Q: What is the target, and where does the binder sit?

A: The target is a YncE family protein, or possibly one domain of it. The site consists mostly of loops, where histidines and charged residues lie among small, uncharged ones.

Q: Here is the target sequence: MHLVPVTPPAHVQTLSHFDYVATDAERRRVYAAHTGSNALLIVNADTGAVLGQVDVGPLHGVAVDPQSGHVYTGDGEARTVSEVDPAGRTVVRSADVDGKVDAIAYDPALHRVYADEDDGSRIFVVDTQTMKQIGTIKIPGHKPEYLAVDPETHDVYQNIDNLAEVAVIDAGEMKVKRTFQTPDIKHNHPLQFDATYHILLVGGKNGVMASYSRDGRLLGKAAIPAGTDQCDFDQGTHSLACAASGKITVLKLSSNGQLTAVAQMDAAEGVHTLAFDGKTGNIWIVWAQTDGDFIQQLSLAP

And here is the starting design, a 75-residue minibinder: SKRERIKEIARERLGKKFPGYVEDAEDNIEFILEEMAENGSSIEESAKSLAKMIGFQDVEVLADLLRKAWKVFRE

The two are predicted to dock like this:
Amino acid sequence: MHLVPVTPPAHVQTLSHFDYVATDAERRRVYAAHTGSNALLIVNADTGAVLGQVDVGPLHGVAVDPQSGHVYTGDGEARTVSEVDPAGRTVVRSADVDGKVDAIAYDPALHRVYADEDDGSRIFVVDTQTMKQIGTIKIPGHKPEYLAVDPETHDVYQNIDNLAEVAVIDAGEMKVKRTFQTPDIKHNHPLQFDATYHILLVGGKNGVMASYSRDGRLLGKAAIPAGTDQCDFDQGTHSLACAASGKITVLKLSSNGQLTAVAQMDAAEGVHTLAFDGKTGNIWIVWAQTDGDFIQQLSLAP
Amino acid sequence: SKRERIKEIARERLGKKFPGYVEDAEDNIEFILEEMAENGSSIEESAKSLAKMIGFQDVEVLADLLRKAWKVFRE
């Protein structure tokens, strides 16, 4: 398989910074956390045209509610989680939280956003029906990174950079119920969950991606770019894409946890975030350089 | 703490001219310094690695930042 540009890089603006990217495959939208401009960027997933933005603060995390089309944002230093209506280009509501927000994960069945604390030891729990913080979860360490919800058990898996471990959180009790070690990974950052195979994908800046069962048993490993902090996972194809240090790697996950590299591409320096379009299988990348901020669509071709 | 002093160095070096890169530098500098300690990478090699990670094209700015941070890291 090969990554092939669908479009040339499109310039967005200058001297900015991107974080999370998410897609709404049904509504044909790409949403990028344009942290340096304090806005959620809205992009047409068919054309790549920038449609507009919604000012929410120096956001990091982004999660799409596929039912409503609303988008939740973790607003960084603003200490809020916002509910955004991208069609109306408005912030519907914001929840004040007790600290700086980095990554978020959305559980639509429990009506919750979990927002981890930027460089801290907490996860703030927001009820999306009221848009109020309803709890705080204490986690070990002080560098929570990415987190994911298991839609079957409602457990939350939290990657912990400075301890080389994953915390498993009971949603009902809002408490860590156990942890497991990830000794092959340094500076843990990306975490994804295959909801069909029930396999965790955990990676770090040392360029290792590893697959684990729900109970923390190592299943497989593969190389990803050194410095990786963000990946995205396509549930439909069991494909993981990771970007860092001018490279993009695509891995395929098998049902037994084996990880196989299926594509690699050179990319612009600063590419570290991306998202699959679940409708096309294409990948959206965003990056910032000192000479501009860019967005590009890539196809994953046989 | 050493960690907080190192983050302050990043903010002081980047905050006026390159404010959009402060968080990226803060998020990656500890990893880079640990790699320098473990593998013996030079300041120049490490600045190039950090530049690629955060998309910052002025490698000399990052090398200056790393020289200051490395001094603190080694204390």

How do they meet?

A: All the complexes here are computed models, so the binding outcomes are predictions, not measurements. The binder's first helix faces target Asp119, and its second runs past target His17, Lys205 and His187. Its third helix and the following loop reach target Gly227, Ser245 and Thr290. Each mutant is compared with the working design, the best so far.

Q: What does Met53→Asp do in the binder's third helix?

A: The predicted effect is negative, so methionine stays. Met53 rests against target Gly227, whereas aspartate hydrogen-bonds to the side chain and backbone of target Ser245. Those bonds probably cannot repay the lost packing and the cost of partly burying a charge.

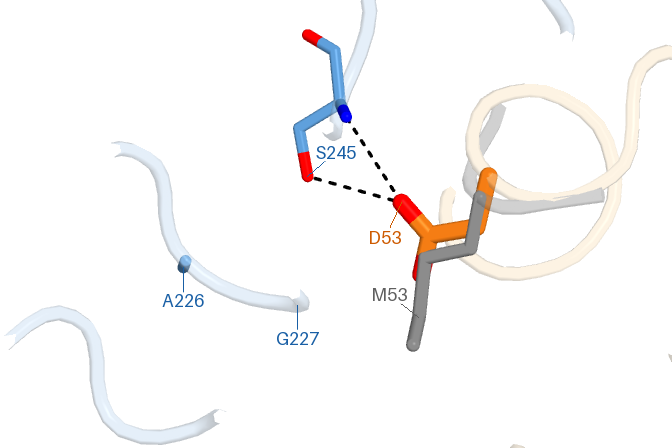
Met53→Asp is shown with the old side chain gray, the new one orange, and target Ala226, Gly227 and Ser245 blue. Here and below, any dashes link polar atoms that lie close in one sampled model; a bond that most other predictions lack is treated as absent in the text.

Q: And Gln57→Arg, in the loop after that helix?

A: Predicted affinity is about the same, and glutamine remains. A hydrogen bond to target Thr290 gives way to one with Gln289, apparently an even trade.

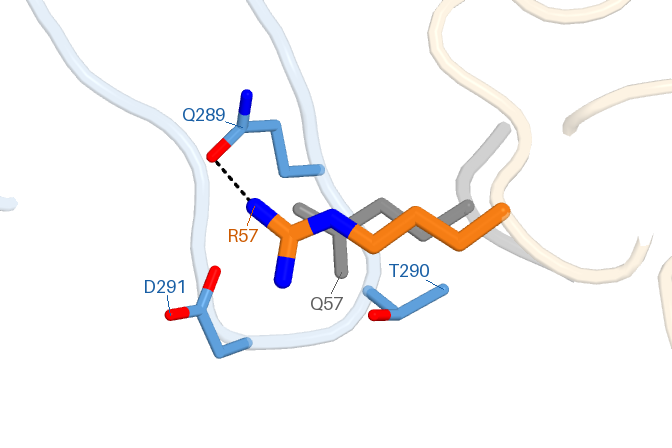
Gln57→Arg appears beside target Gln289, Thr290 and Asp291.

Q: What about Glu30→Phe in the second helix?

A: The predicted effect is neutral, so it is not kept. Glutamate lies against target His187, which phenylalanine only grazes. New contacts may compensate: binder Arg3 hydrogen-bonds to target His142, and binder Asp27 forms a salt bridge with target Lys143.

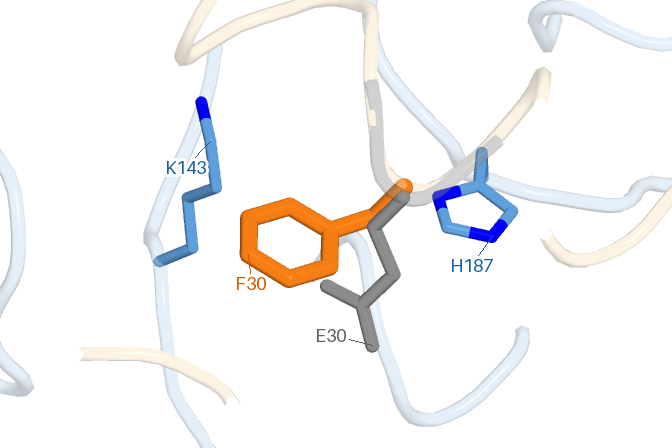
Glu30→Phe is drawn with target Lys143 and His187.

Q: How does Gly20→Tyr fare, early in that helix?

A: It is predicted to bind about equally well, and glycine stays. Glycine scarcely reaches target Ser16 and His17, while tyrosine settles against Ser16. However, binder Tyr21 loses its hydrogen bond to the backbone of target Gln289, perhaps cancelling any benefit.

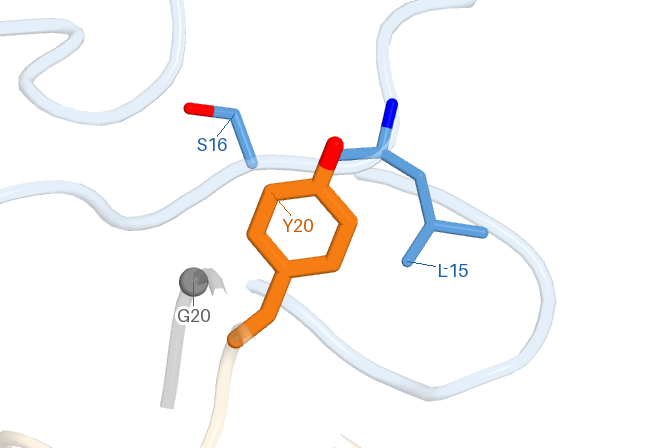
Gly20→Tyr appears near target Leu15 and Ser16.

Q: And Glu34→Asp, farther along?

A: This is a predicted gain, and Asp34 enters the working design. The shorter acid keeps the hydrogen bond to target His187 without lying against it, and binder Arg3 gains packing with target Lys143. Aspartate may hold that bond at less cost in flexibility.

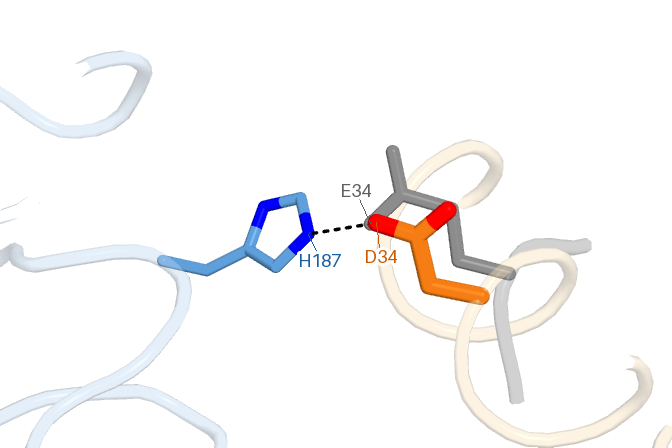
Glu34→Asp is shown with target His187.

Q: With Asp34 in place, what does Met53→Asp do?

A: The mutant is a poorer predicted binder and is dropped. Packing against target Gly227 again gives way to a hydrogen bond with Ser245. A new backbone bond between binder Gly55 and target Thr290 seems unable to offset that exchange.

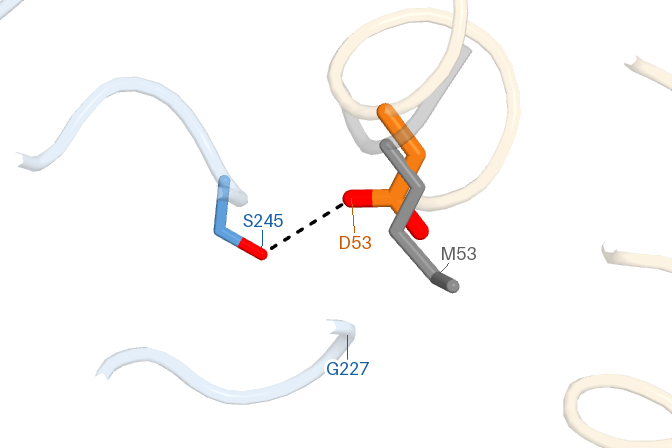
Met53→Asp appears beside target Gly227 and Ser245.

Q: What about Arg3→Tyr in the first helix?

A: Predicted affinity hardly moves, so arginine remains. Arginine forms a salt bridge with target Asp119, hydrogen-bonds to His142, and lies against His142 and Lys143. Tyrosine instead hydrogen-bonds to Asp119 and rests against it, which apparently serves as well.

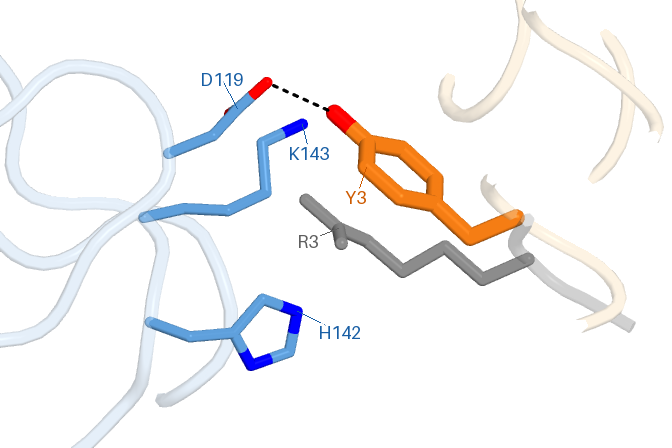
Arg3→Tyr is drawn with target Asp119, His142 and Lys143.

Q: And Tyr21→Phe in the second helix?

A: Predicted affinity is higher, and Phe21 is carried forward. In the working design, tyrosine only skims target Ala288, Gln289 and Thr290, whereas phenylalanine fits against all three. Binder Phe18 also gains packing against target Thr290, binder Gly55 a backbone bond to that threonine, and binder Gln57 a hydrogen bond to target Gln289. Removing the hydroxyl plausibly lets the ring and nearby loops sit closer to the target.

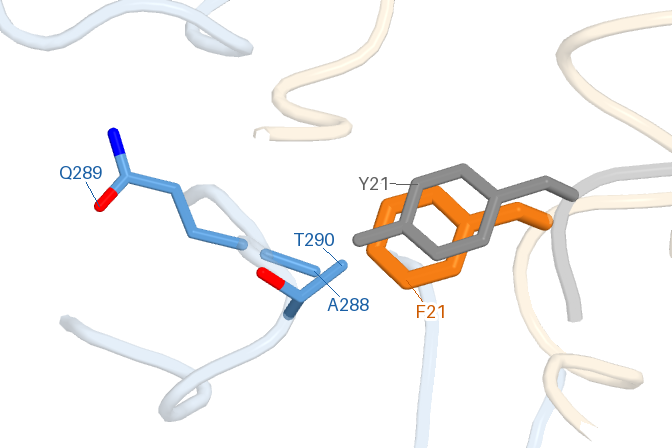
Tyr21→Phe is shown with target Ala288, Gln289 and Thr290.

Q: What happens with Gln57→Gly in the loop?

A: There is no clear predicted change, and glutamine stays. Its hydrogen bonds to target Gln289 and Thr290 vanish, leaving glycine just brushing Thr290. Binder Phe18 also loses its packing with target Thr290, and binder Phe21 with target Ala288. The contacts do not explain why this is tolerated.

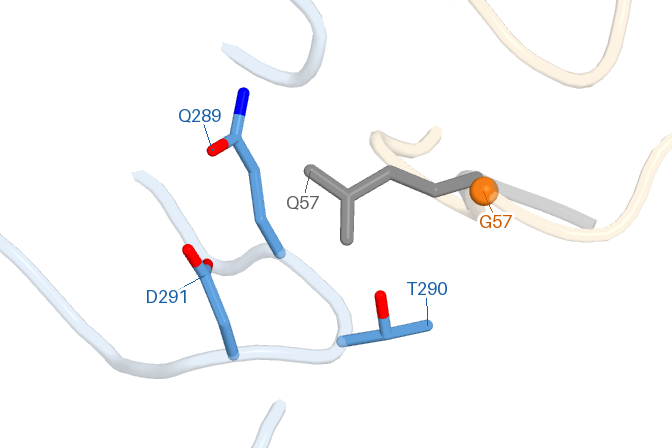
Gln57→Gly appears near target Gln289, Thr290 and Asp291.

Q: And Ser49→Phe in the third helix?

A: The mutant is a comparable predicted binder and is not adopted. Serine has no lasting contact, while phenylalanine lies against target Ala226 and Ser245. Covering this extra surface seems to add little.

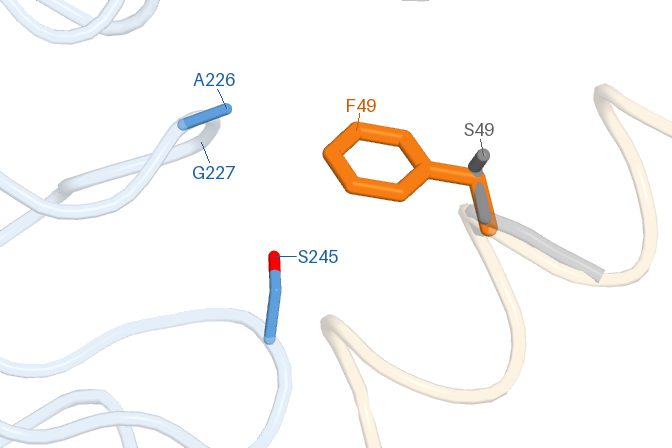
Ser49→Phe is drawn with target Ala226, Gly227 and Ser245.

Q: How does Met53→Asp fare alongside both Phe21 and Asp34?

A: It is predicted to bind worse, so Met53 remains. Aspartate swaps packing at target Gly227 for hydrogen bonds to Ser245, and binder Lys52 no longer rests against that serine. Binder Glu23 is no longer close to the like charge of target Glu77, but any relief appears insufficient.

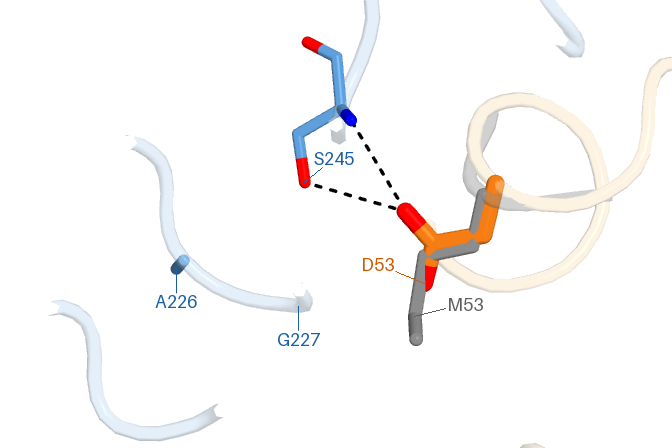
Met53→Asp is shown beside target Ala226, Gly227 and Ser245.

Q: What does Asp34→Thr do in the second helix?

A: It brings a predicted loss, and aspartate stays. The hydrogen bond to target His187 dwindles to a faint contact. Binder Phe18 loses its packing with target Thr290, and binder Glu30 its salt bridge with target Lys143. Since both acids make the bond, His187 seems to prefer a carboxylate partner.

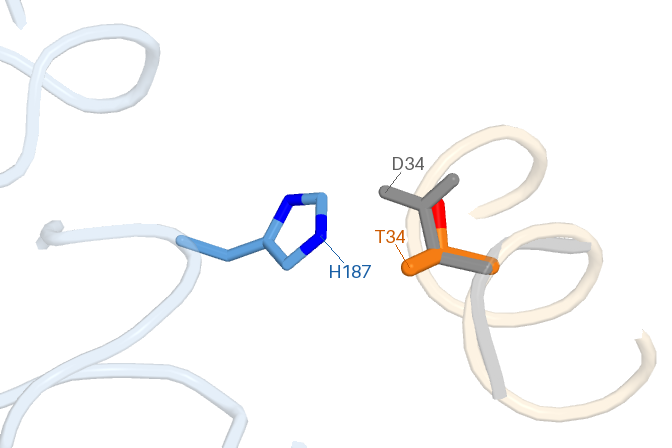
Asp34→Thr appears with target His187.

Q: And Arg74→Gln in the fourth helix?

A: Predicted binding is essentially unchanged, so the working design stands. Neither side chain keeps contact with the target, which probably explains it.

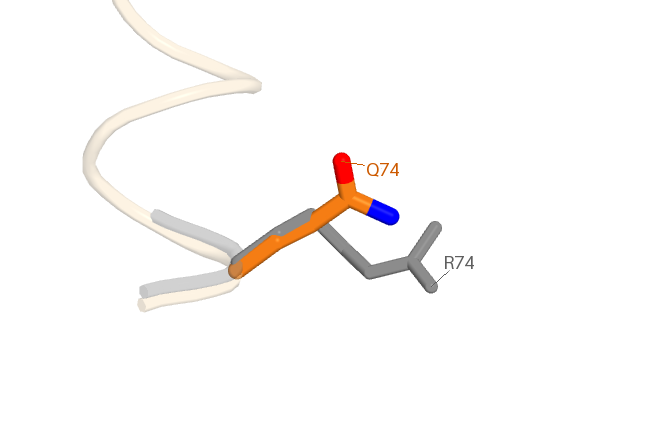
Arg74→Gln is shown with no target residue close enough to draw.

Q: What about Gly55→Lys, in the loop after the third helix?

A: Predicted affinity is far lower, and glycine is retained. Gly55 makes a backbone-to-backbone hydrogen bond with target Thr290. The mutant cannot be placed reliably, so its contacts are unknown. The loop may need glycine's small size or backbone freedom, but that is conjecture.

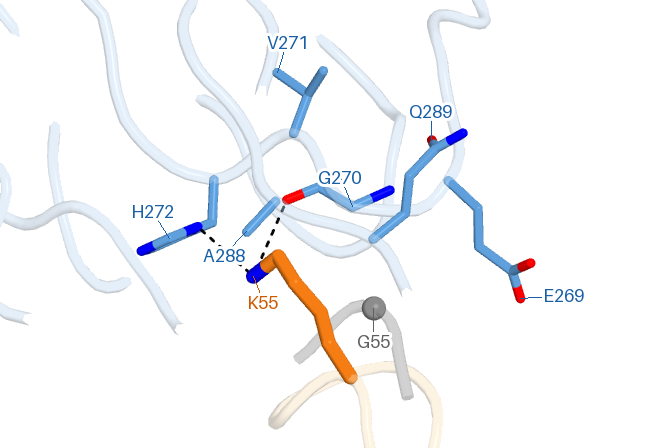
Gly55→Lys is drawn with target Glu269, Gly270, Val271, His272, Ala288 and Gln289.

Q: How does Glu23→Leu fare in the second helix?

A: The predicted effect is negligible, and glutamate stays. It hydrogen-bonds to target His17 but sits near the negative charge of Glu77, while leucine simply leans on His17. Losing the bond may balance losing the repulsion.

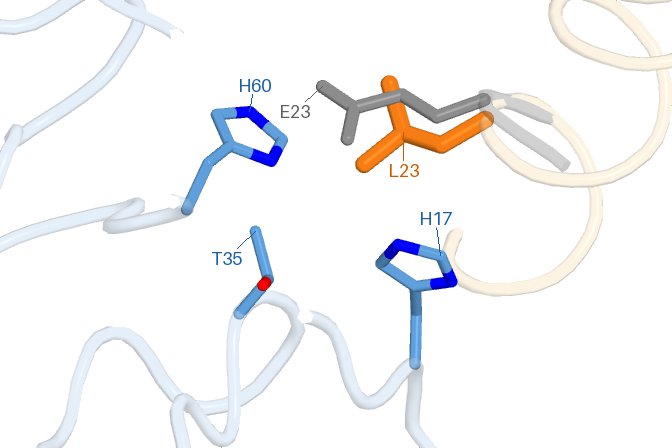
Glu23→Leu appears beside target His17, Thr35 and His60.

Q: And Ile29→Leu in the same helix?

A: Predicted affinity holds about level, so isoleucine remains. The two are similarly hydrophobic, and neither consistently touches the target.

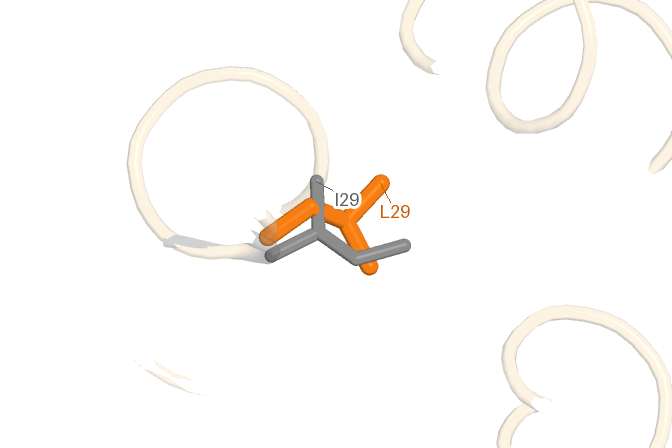
Ile29→Leu is shown with no target residue within drawing distance.

Q: What does Phe21→Glu do, also in that helix?

A: The predicted loss is large, and phenylalanine stays. Packing against target Ala288, Gln289 and Thr290 shrinks to glancing contact with Ser16 and Thr290. Binder Phe18 and Gly55 lose their hold on target Thr290, although binder Glu23 no longer sits near target Glu77. A charged, flexible side chain probably cannot seat this region as the ring does.

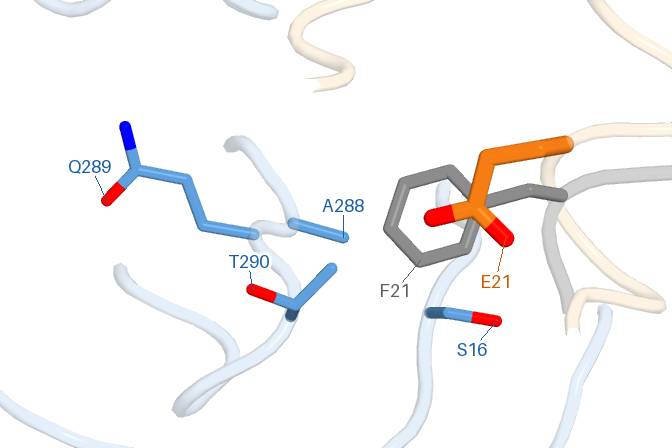
Phe21→Glu is drawn with target Ser16, Ala288, Gln289 and Thr290.

Q: Which design is best overall?

A: The one with the substitutions Tyr21→Phe and Glu34→Asp, which is predicted to bind far better than the start and has a confidently modelled interface. Its sequence is: SKRERIKEIARERLGKKFPGFVEDAEDNIEFILDEMAENGSSIEESAKSLAKMIGFQDVEVLADLLRKAWKVFRE

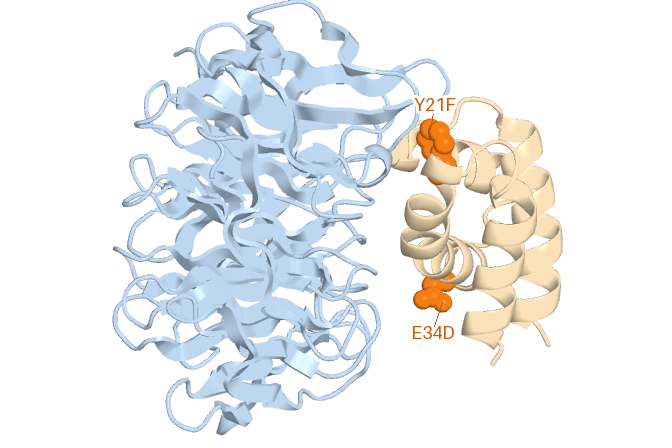
The whole complex shows the target in pale blue and the binder in pale orange, with binder Phe21 and Asp34 as orange spheres.

Q: So what does this target want from a binder?

A: The predictions favor a nonpolar ring at binder position 21 against target Ala288 through Thr290, and a short acid at 34 for target His187. They also favor methionine over aspartate at 53, against target Gly227, and glycine at 55, whose backbone pairs with target Thr290.

Other modelled contacts are untested by substitution: binder Lys7 and Glu38 form salt bridges with target Asp119 and Lys186, binder Asp24 and Asn28 hydrogen-bond to target His17 and Lys205, and binder Phe31 lies across target His187, Lys205 and Asn206.

Binder positions 3, 20, 23, 29, 30, 49, 57 and 74 tolerate the substitutions tried without predicted gain, so an added contact is not necessarily an improvement. The predictions argue against threonine at 34 and aspartate at 53, and most strongly against glutamate at 21 and lysine at 55.